The binder covers a patch of strands and loops on an Ig-like domain of human basigin. This surface offers a tryptophan and a tyrosine to pack against, a stretch of backbone open to hydrogen bonding, and several acidic side chains. The binder is a nanobody, with residues numbered sequentially along each chain and not by an antibody scheme. Nothing here is measured in a lab: every structure and every effect is a computed prediction.

Target sequence: GGSVELHCEAVGSPVPEIQWWFEGQGPNDTCSQLWDGARLDRVHIHATYHQHAASTISIDTLVEEDTGTYECRASNDPDRNHLT

Starting nanobody: QVQLVESGGGLVQPGGSLRLSCVASGFSSPNIRPLGRGWFRQAPGKEREGLSLIRSSSGGTTSYSDSVKGRFTISRDNAKNTVYLQMNSLKPEDTAVYYCVALLILDGTQEKYWGQGTQVTVSS

Folding the sequences together gives this model.
Amino acid sequence: GGSVELHCEAVGSPVPEIQWWFEGQGPNDTCSQLWDGARLDRVHIHATYHQHAASTISIDTLVEEDTGTYECRASNDPDRNHLT
Amino acid sequence: QVQLVESGGGLVQPGGSLRLSCVASGFSSPNIRPLGRGWFRQAPGKEREGLSLIRSSSGGTTSYSDSVKGRFTISRDNAKNTVYLQMNSLKPEDTAVYYCVALLILDGTQEKYWGQGTQVTVSS
């Protein structure tokens, strides 16, 4: 039990998108993207994209399954970010 | 402005299947950058649970919660601005109000928009 908060910032042109990824314990665990509301709404993600990208992920009520590698990935999409 | 409308809920027997639909409108504004579409549910007396997300990028990468992986499938039809949730092997524990959501950047801030929900009841 407890909570954790992680922060990530990125610069670039255009301002990059931040994604949070999780890889659980074990050499063969697949990476999965975390999203706002995951793990029964224990995972919360905030982000702003004004002059640079900034994002905070928090995880409330920590359990053993939350142990693993948390990655912040920043990317520009120079082709098409919006198709619809 | 941004609107999400769910449909396809109802009463179904255990082991049955149901397909939810979510139609979106209002996403064409130049200050909106879509990130993804997804599904949440909330059962009576329980906390809201995130189920699945499909990203707006051309690759359309999907994510699923462990509680539904292998039974539920998210998909999209970009021509209709519609996202679907195919629910197979339904159990009484799946009874809940199901909401579609849209993740997007509005004027530089990540926002989450919700539909009004559709009831799914799994009962014999």

At the start, the nanobody's CDR3 pairs backbone to backbone with the target, G108 with target Y49 and Q110 with target A47, while binder I105 rests on Y49. Binder F40 and L53 lie against target W35. Binder R33, R48 and K112 form salt bridges with target E17, D41 and D36, respectively.

## Mutant 1: L103F

With L103F in CDR3, predicted affinity is far higher, and this mutant becomes the current lead. The leucine has no stable partner, whereas the phenylalanine lies against target W35 and D36. The larger, flat ring probably fills space that leucine cannot reach. The nanobody also shifts: its F40 leaves W35, while its R55 settles there and hydrogen-bonds to target Q19.

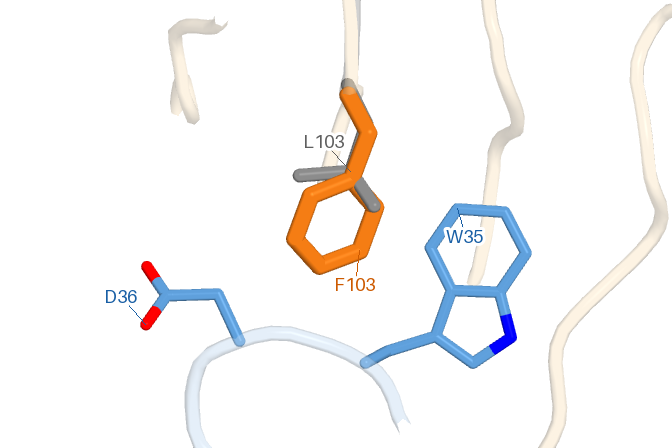
L103F beside target W35 and D36, with the old side chain gray, the new one orange and target residues blue. Only one of the repeated predictions is pictured each time, with dashes for its possible hydrogen bonds; a bond that most other predictions lack is treated as absent in the text.

## Mutant 2: P34L

P34L in CDR1 is predicted to be tolerated, with no real change, so the current lead stays. The proline rests on target H82 and hydrogen-bonds to it through the backbone; the leucine holds no lasting contact. Binder R33 next door picks up target P78 and D79, which may offset the loss.

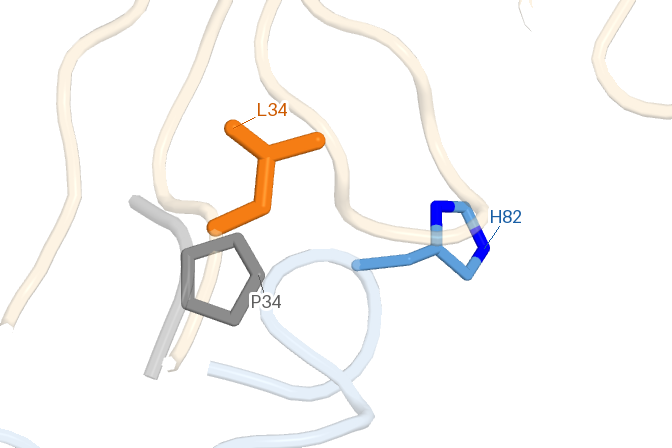
P34L with target H82.

## Mutant 3: R33M

R33M in CDR1 leaves predicted affinity about the same and is not kept. In the current lead, the arginine lies against target H82 and hydrogen-bonds to it, while the methionine only grazes target E17. That bond to H82 therefore seems to contribute little.

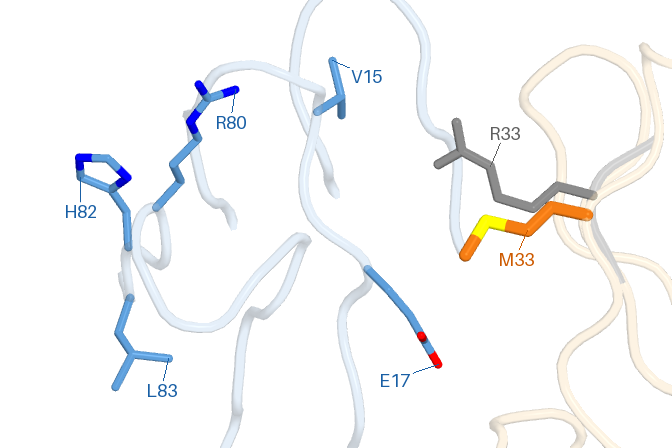
R33M among target V15, E17, R80, H82 and L83.

## Mutant 4: P34S

Predicted affinity is lower with P34S, and the proline stays. Like leucine, serine gives up target H82, so that loss alone cannot explain the result. A small polar residue may leave CDR1 looser than either proline or leucine does.

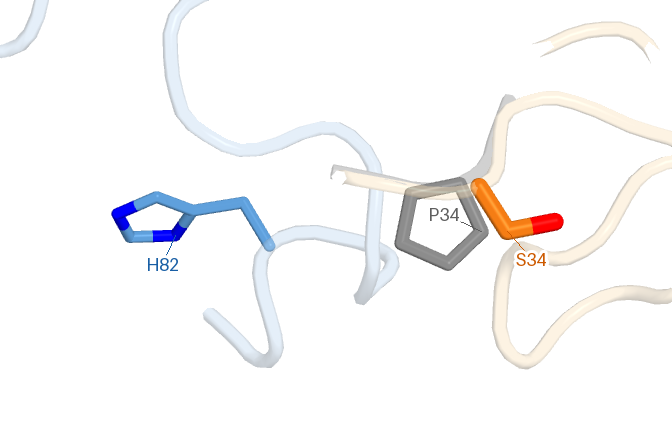
P34S near target H82.

## Mutant 5: D107R

D107R in CDR3 is predicted to be probably damaging and is set aside. Both side chains only brush target H50, so local contacts offer no explanation. Farther away, binder R55 trades target Q19 and W35 for a salt bridge with E17, hinting at an indirect effect of the charge reversal.

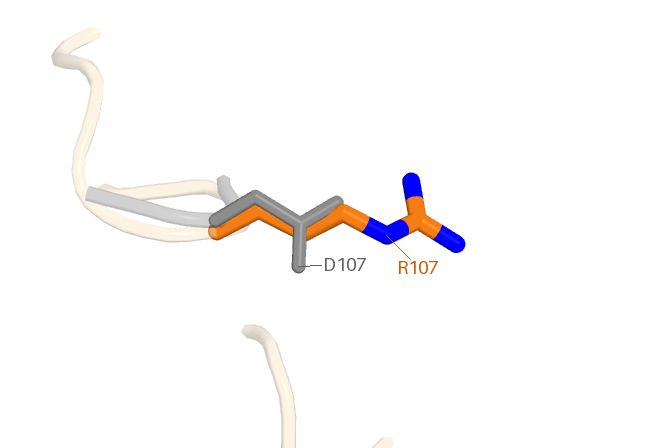
D107R, with no target residue close enough to be drawn.

## Mutant 6: I32A/L35K/G36M

The CDR1 combination I32A/L35K/G36M gives far lower predicted affinity and is dropped. In the current lead, binder I32 has no regular partner, L35 leans on target E17, and G36 skims target W35. The mutant cannot be placed reliably on the target. Lysine might seem a match for E17, but losing the leucine or crowding the glycine site may disturb the loop; the three effects cannot be separated.

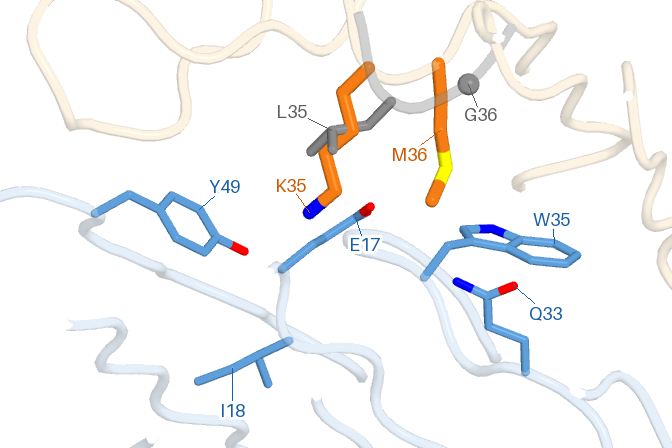
L35K and G36M with target E17, I18, Q33, W35 and Y49.

## Mutant 7: S58R/T109V

S58R/T109V is predicted to be slightly advantageous, and both mutations enter the current lead. In CDR2, the serine lightly touches target D79 and N81, and the longer arginine skirts P78, D79, R80 and H82. In CDR3, valine keeps threonine's faint contact with target A47, T48 and H50. A positive charge near D79 is a plausible benefit, though neither mutation is tested alone.

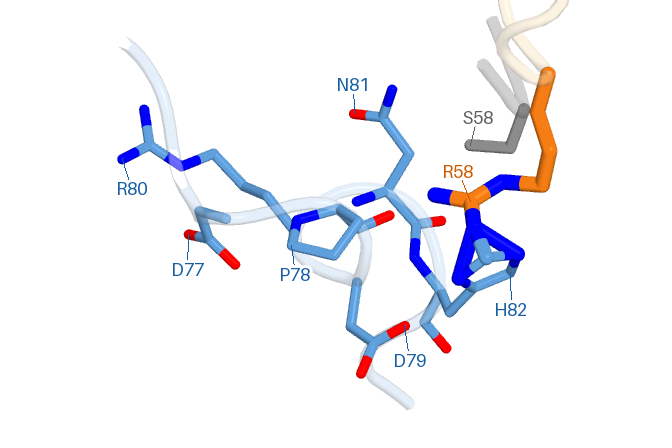
S58R beside the target stretch from D77 to H82.

## Mutant 8: L53I/S57T/G108A

Predicted affinity is slightly higher for L53I/S57T/G108A, which becomes the current lead. In CDR2, isoleucine sits on target W35 as leucine does, and threonine reaches target P78 where serine has no firm contact. In CDR3, alanine keeps the backbone bond to target Y49 and adds packing against Y49 and H50. Binder Q110 also gains a hydrogen bond to Y49. The added methyl groups may tighten the fit, but the gain belongs to the set.

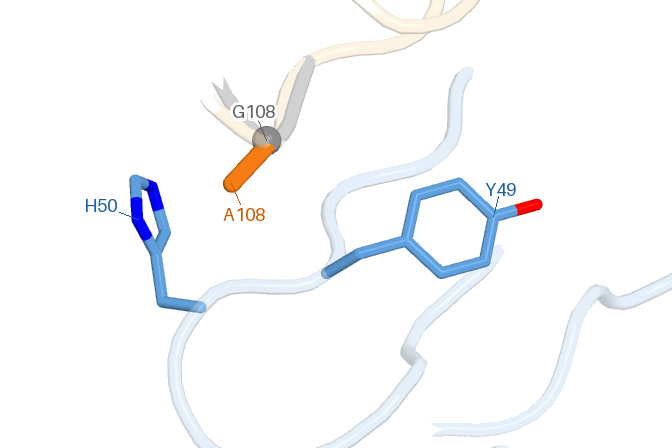
G108A with target Y49 and H50.

## Mutant 9: F103M/Q110L

The CDR3 pair F103M/Q110L is predicted to be damaging and is not carried forward. Methionine still meets target W35 but lacks the ring's contact with D36. Leucine keeps the backbone bond to target A47 and adds contact with I45, yet cannot make glutamine's hydrogen bond to Y49. Either loss could outweigh the extra hydrophobic packing.

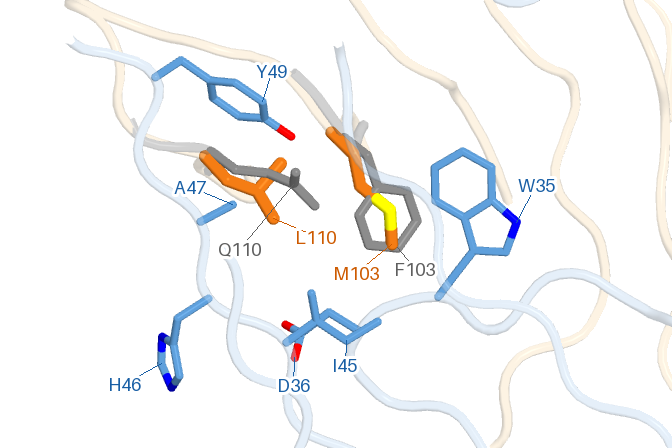
F103M and Q110L with target W35, D36, I45, A47 and Y49.

## Mutant 10: F103G/A108G

With F103G/A108G, predicted affinity is far lower, and the current lead stands. The mutations remove the ring that covers target W35 and D36 and the methyl against Y49 and H50, and no dependable binding mode emerges. Earlier leads have glycine at 108, so suspicion falls mainly on F103G, which could leave a cavity and loosen CDR3.

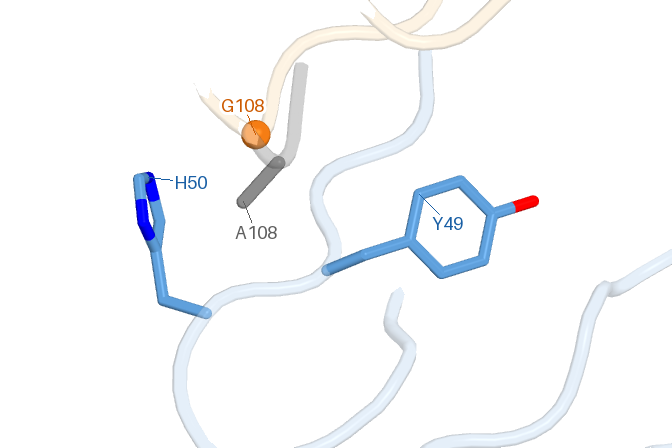
A108G next to target Y49 and H50.

## Mutant 11: I53L/G59D/F103P

I53L/G59D/F103P is predicted to be strongly damaging and is discarded. Leucine at 53 still meets target W35, the new CDR2 aspartate comes just within reach of the like-charged target D79, and proline loses the phenylalanine's hold on W35 and D36. The nanobody shifts, with its R55 leaving W35 and its Q110 losing the bond to target Y49. The missing ring is a likely cause, though backbone strain or charge repulsion may contribute.

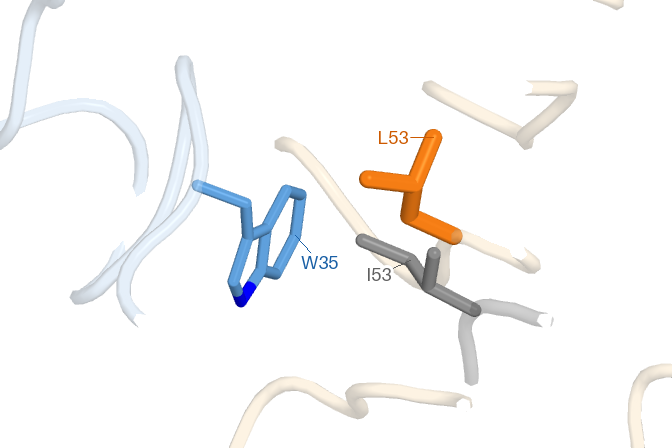
I53L with target W35.

## Mutant 12: I105F/Q110W

Predicted affinity is much lower with I105F/Q110W in CDR3, so neither mutation is kept. In the current lead, binder I105 rests on target Y49, while Q110 bonds to both Y49 and the backbone of A47. The mutant's placement is too uncertain to read new contacts. Two bulky aromatics may hold CDR3 too far away for backbone pairing.

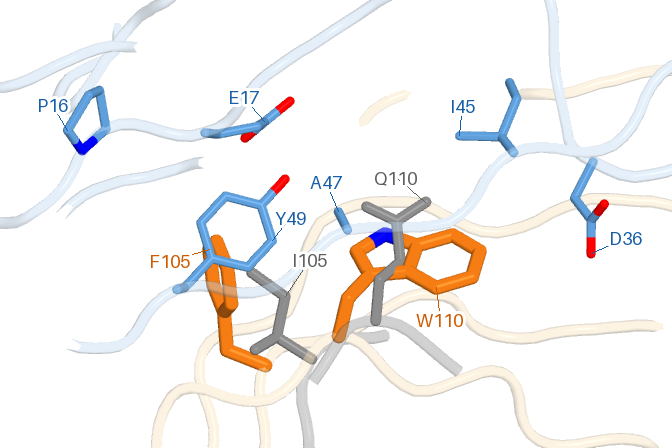
I105F and Q110W among target P16, E17, D36, I45, A47 and Y49.

## Mutant 13: R33I/I53W/A108M

R33I/I53W/A108M is predicted to be severely damaging, leaving the current lead in place. Isoleucine exchanges the arginine's salt bridge to target E17 in this lead for packing against H82 and L83. Tryptophan spans target Q33 and W35, and methionine keeps alanine's contacts with Y49 and H50. The nanobody moves, however, and its R55 comes off W35 while its Q110 loses the bond to Y49. Added bulk may be displacing these neighbours, although no single mutation can be blamed.

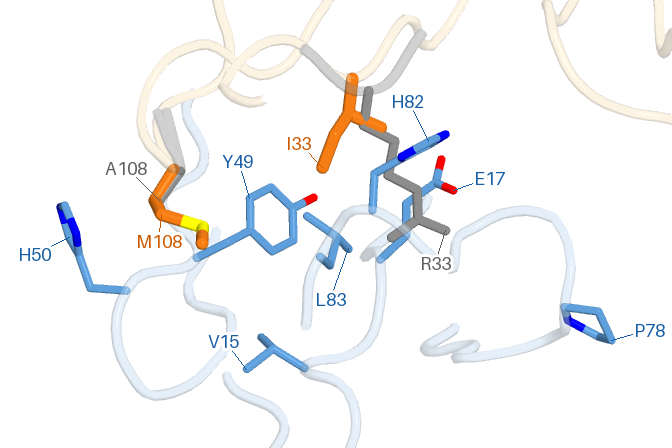
R33I and A108M with target E17, Y49, H50, H82 and L83.

## Mutant 14: G59H/A108I/V109W

For G59H/A108I/V109W, predicted affinity is far lower, and the set is dropped. Histidine reaches target L83 where glycine has no stable contact, isoleucine retains alanine's contacts with Y49 and H50, and tryptophan presses on T48, which valine only grazes. Meanwhile binder R55 moves from target W35 to W21, close to the like-charged R73, and binder F103 loses target D36. The new packing at the rim seems to come at the expense of the centre.

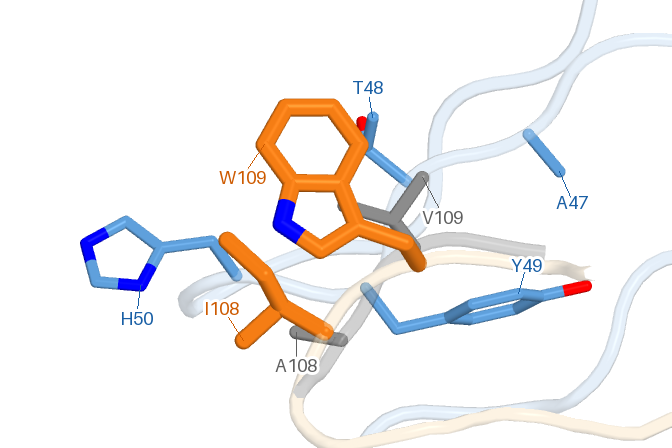
A108I and V109W along target A47, T48, Y49 and H50.

## Mutant 15: I105L/A108W/Q110W

The CDR3 triple I105L/A108W/Q110W is predicted to be highly damaging and is not adopted. All three original residues contact target Y49, and A108 and Q110 supply the backbone pairing. No trustworthy complex is modelled for the mutant. It shares Q110W with mutant 12, again suggesting little room for large rings here, though that mutation is never isolated.

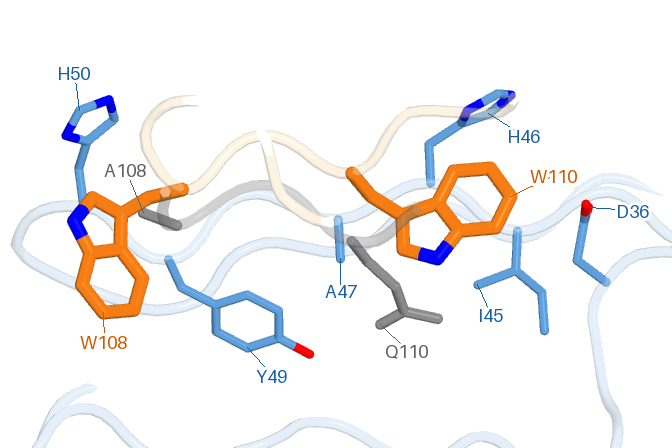
A108W and Q110W with target D36, I45, A47, Y49 and H50.

## Mutant 16: I53L/A108G

The double reversion I53L/A108G leaves predicted affinity essentially unchanged, and the current lead is retained. Leucine covers target W35 as isoleucine does. Glycine keeps the backbone bond to target Y49 but loses the packing against Y49 and H50, and binder Q110 loses its hydrogen bond to Y49. These contacts thus appear dispensable. S57T, the mutation left from mutant 8, may account for that earlier gain, though the margin is slight.

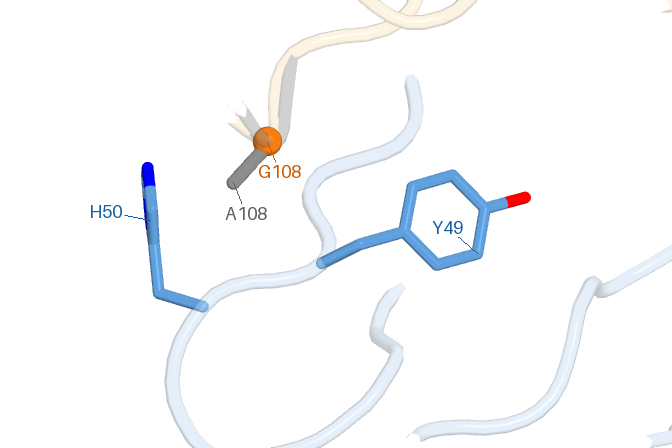
A108G beside target Y49 and H50.

## What the predictions favor

The best design overall is mutant 8, which carries L53I/S57T/S58R/L103F/G108A/T109V. Its predicted affinity is far higher than that of the starting nanobody, and its interface is modelled with confidence.

Final nanobody: QVQLVESGGGLVQPGGSLRLSCVASGFSSPNIRPLGRGWFRQAPGKEREGLSIIRSTRGGTTSYSDSVKGRFTISRDNAKNTVYLQMNSLKPEDTAVYYCVAFLILDAVQEKYWGQGTQVTVSS

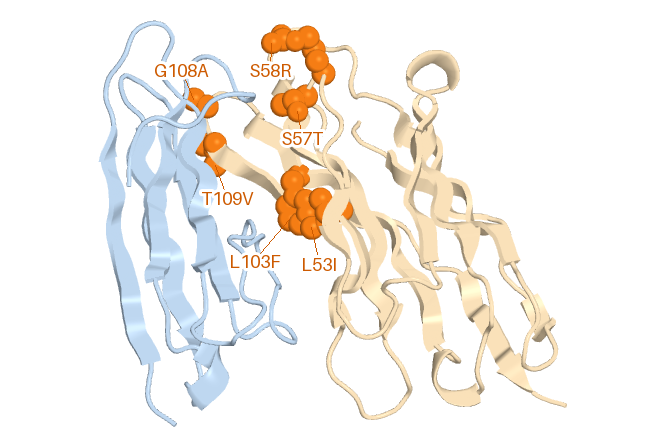
The whole final complex, with the target pale blue, the binder pale orange and the side chains that differ from the start as orange spheres.

Above all, the predictions favor phenylalanine at binder position 103, against target W35 and D36. It gives the only large gain, and every combination that replaces it fares worse. Around W35 they also favor leucine or isoleucine at binder 53, with binder R55 lying on the tryptophan and K112 bridging to target D36.

The other anchor appears to be the backbone pairing of binder 108 and 110 with target Y49 and A47, best served by alanine or glycine at 108, glutamine at 110 and isoleucine nearby at 105. At the rim, binder T57 on target P78 and R58, which forms a salt bridge with target D79 in the final model, accompany small gains. Binder R33 and L35 meet target E17, although methionine is tolerated at 33, as is leucine at 34.

The predictions argue against serine at binder 34, probably against arginine at 107, and against changing 32, 35 and 36 together as in mutant 6. They also disfavor combinations that put bulky side chains at 53, 105 or 108 to 110, even when those side chains add contacts of their own.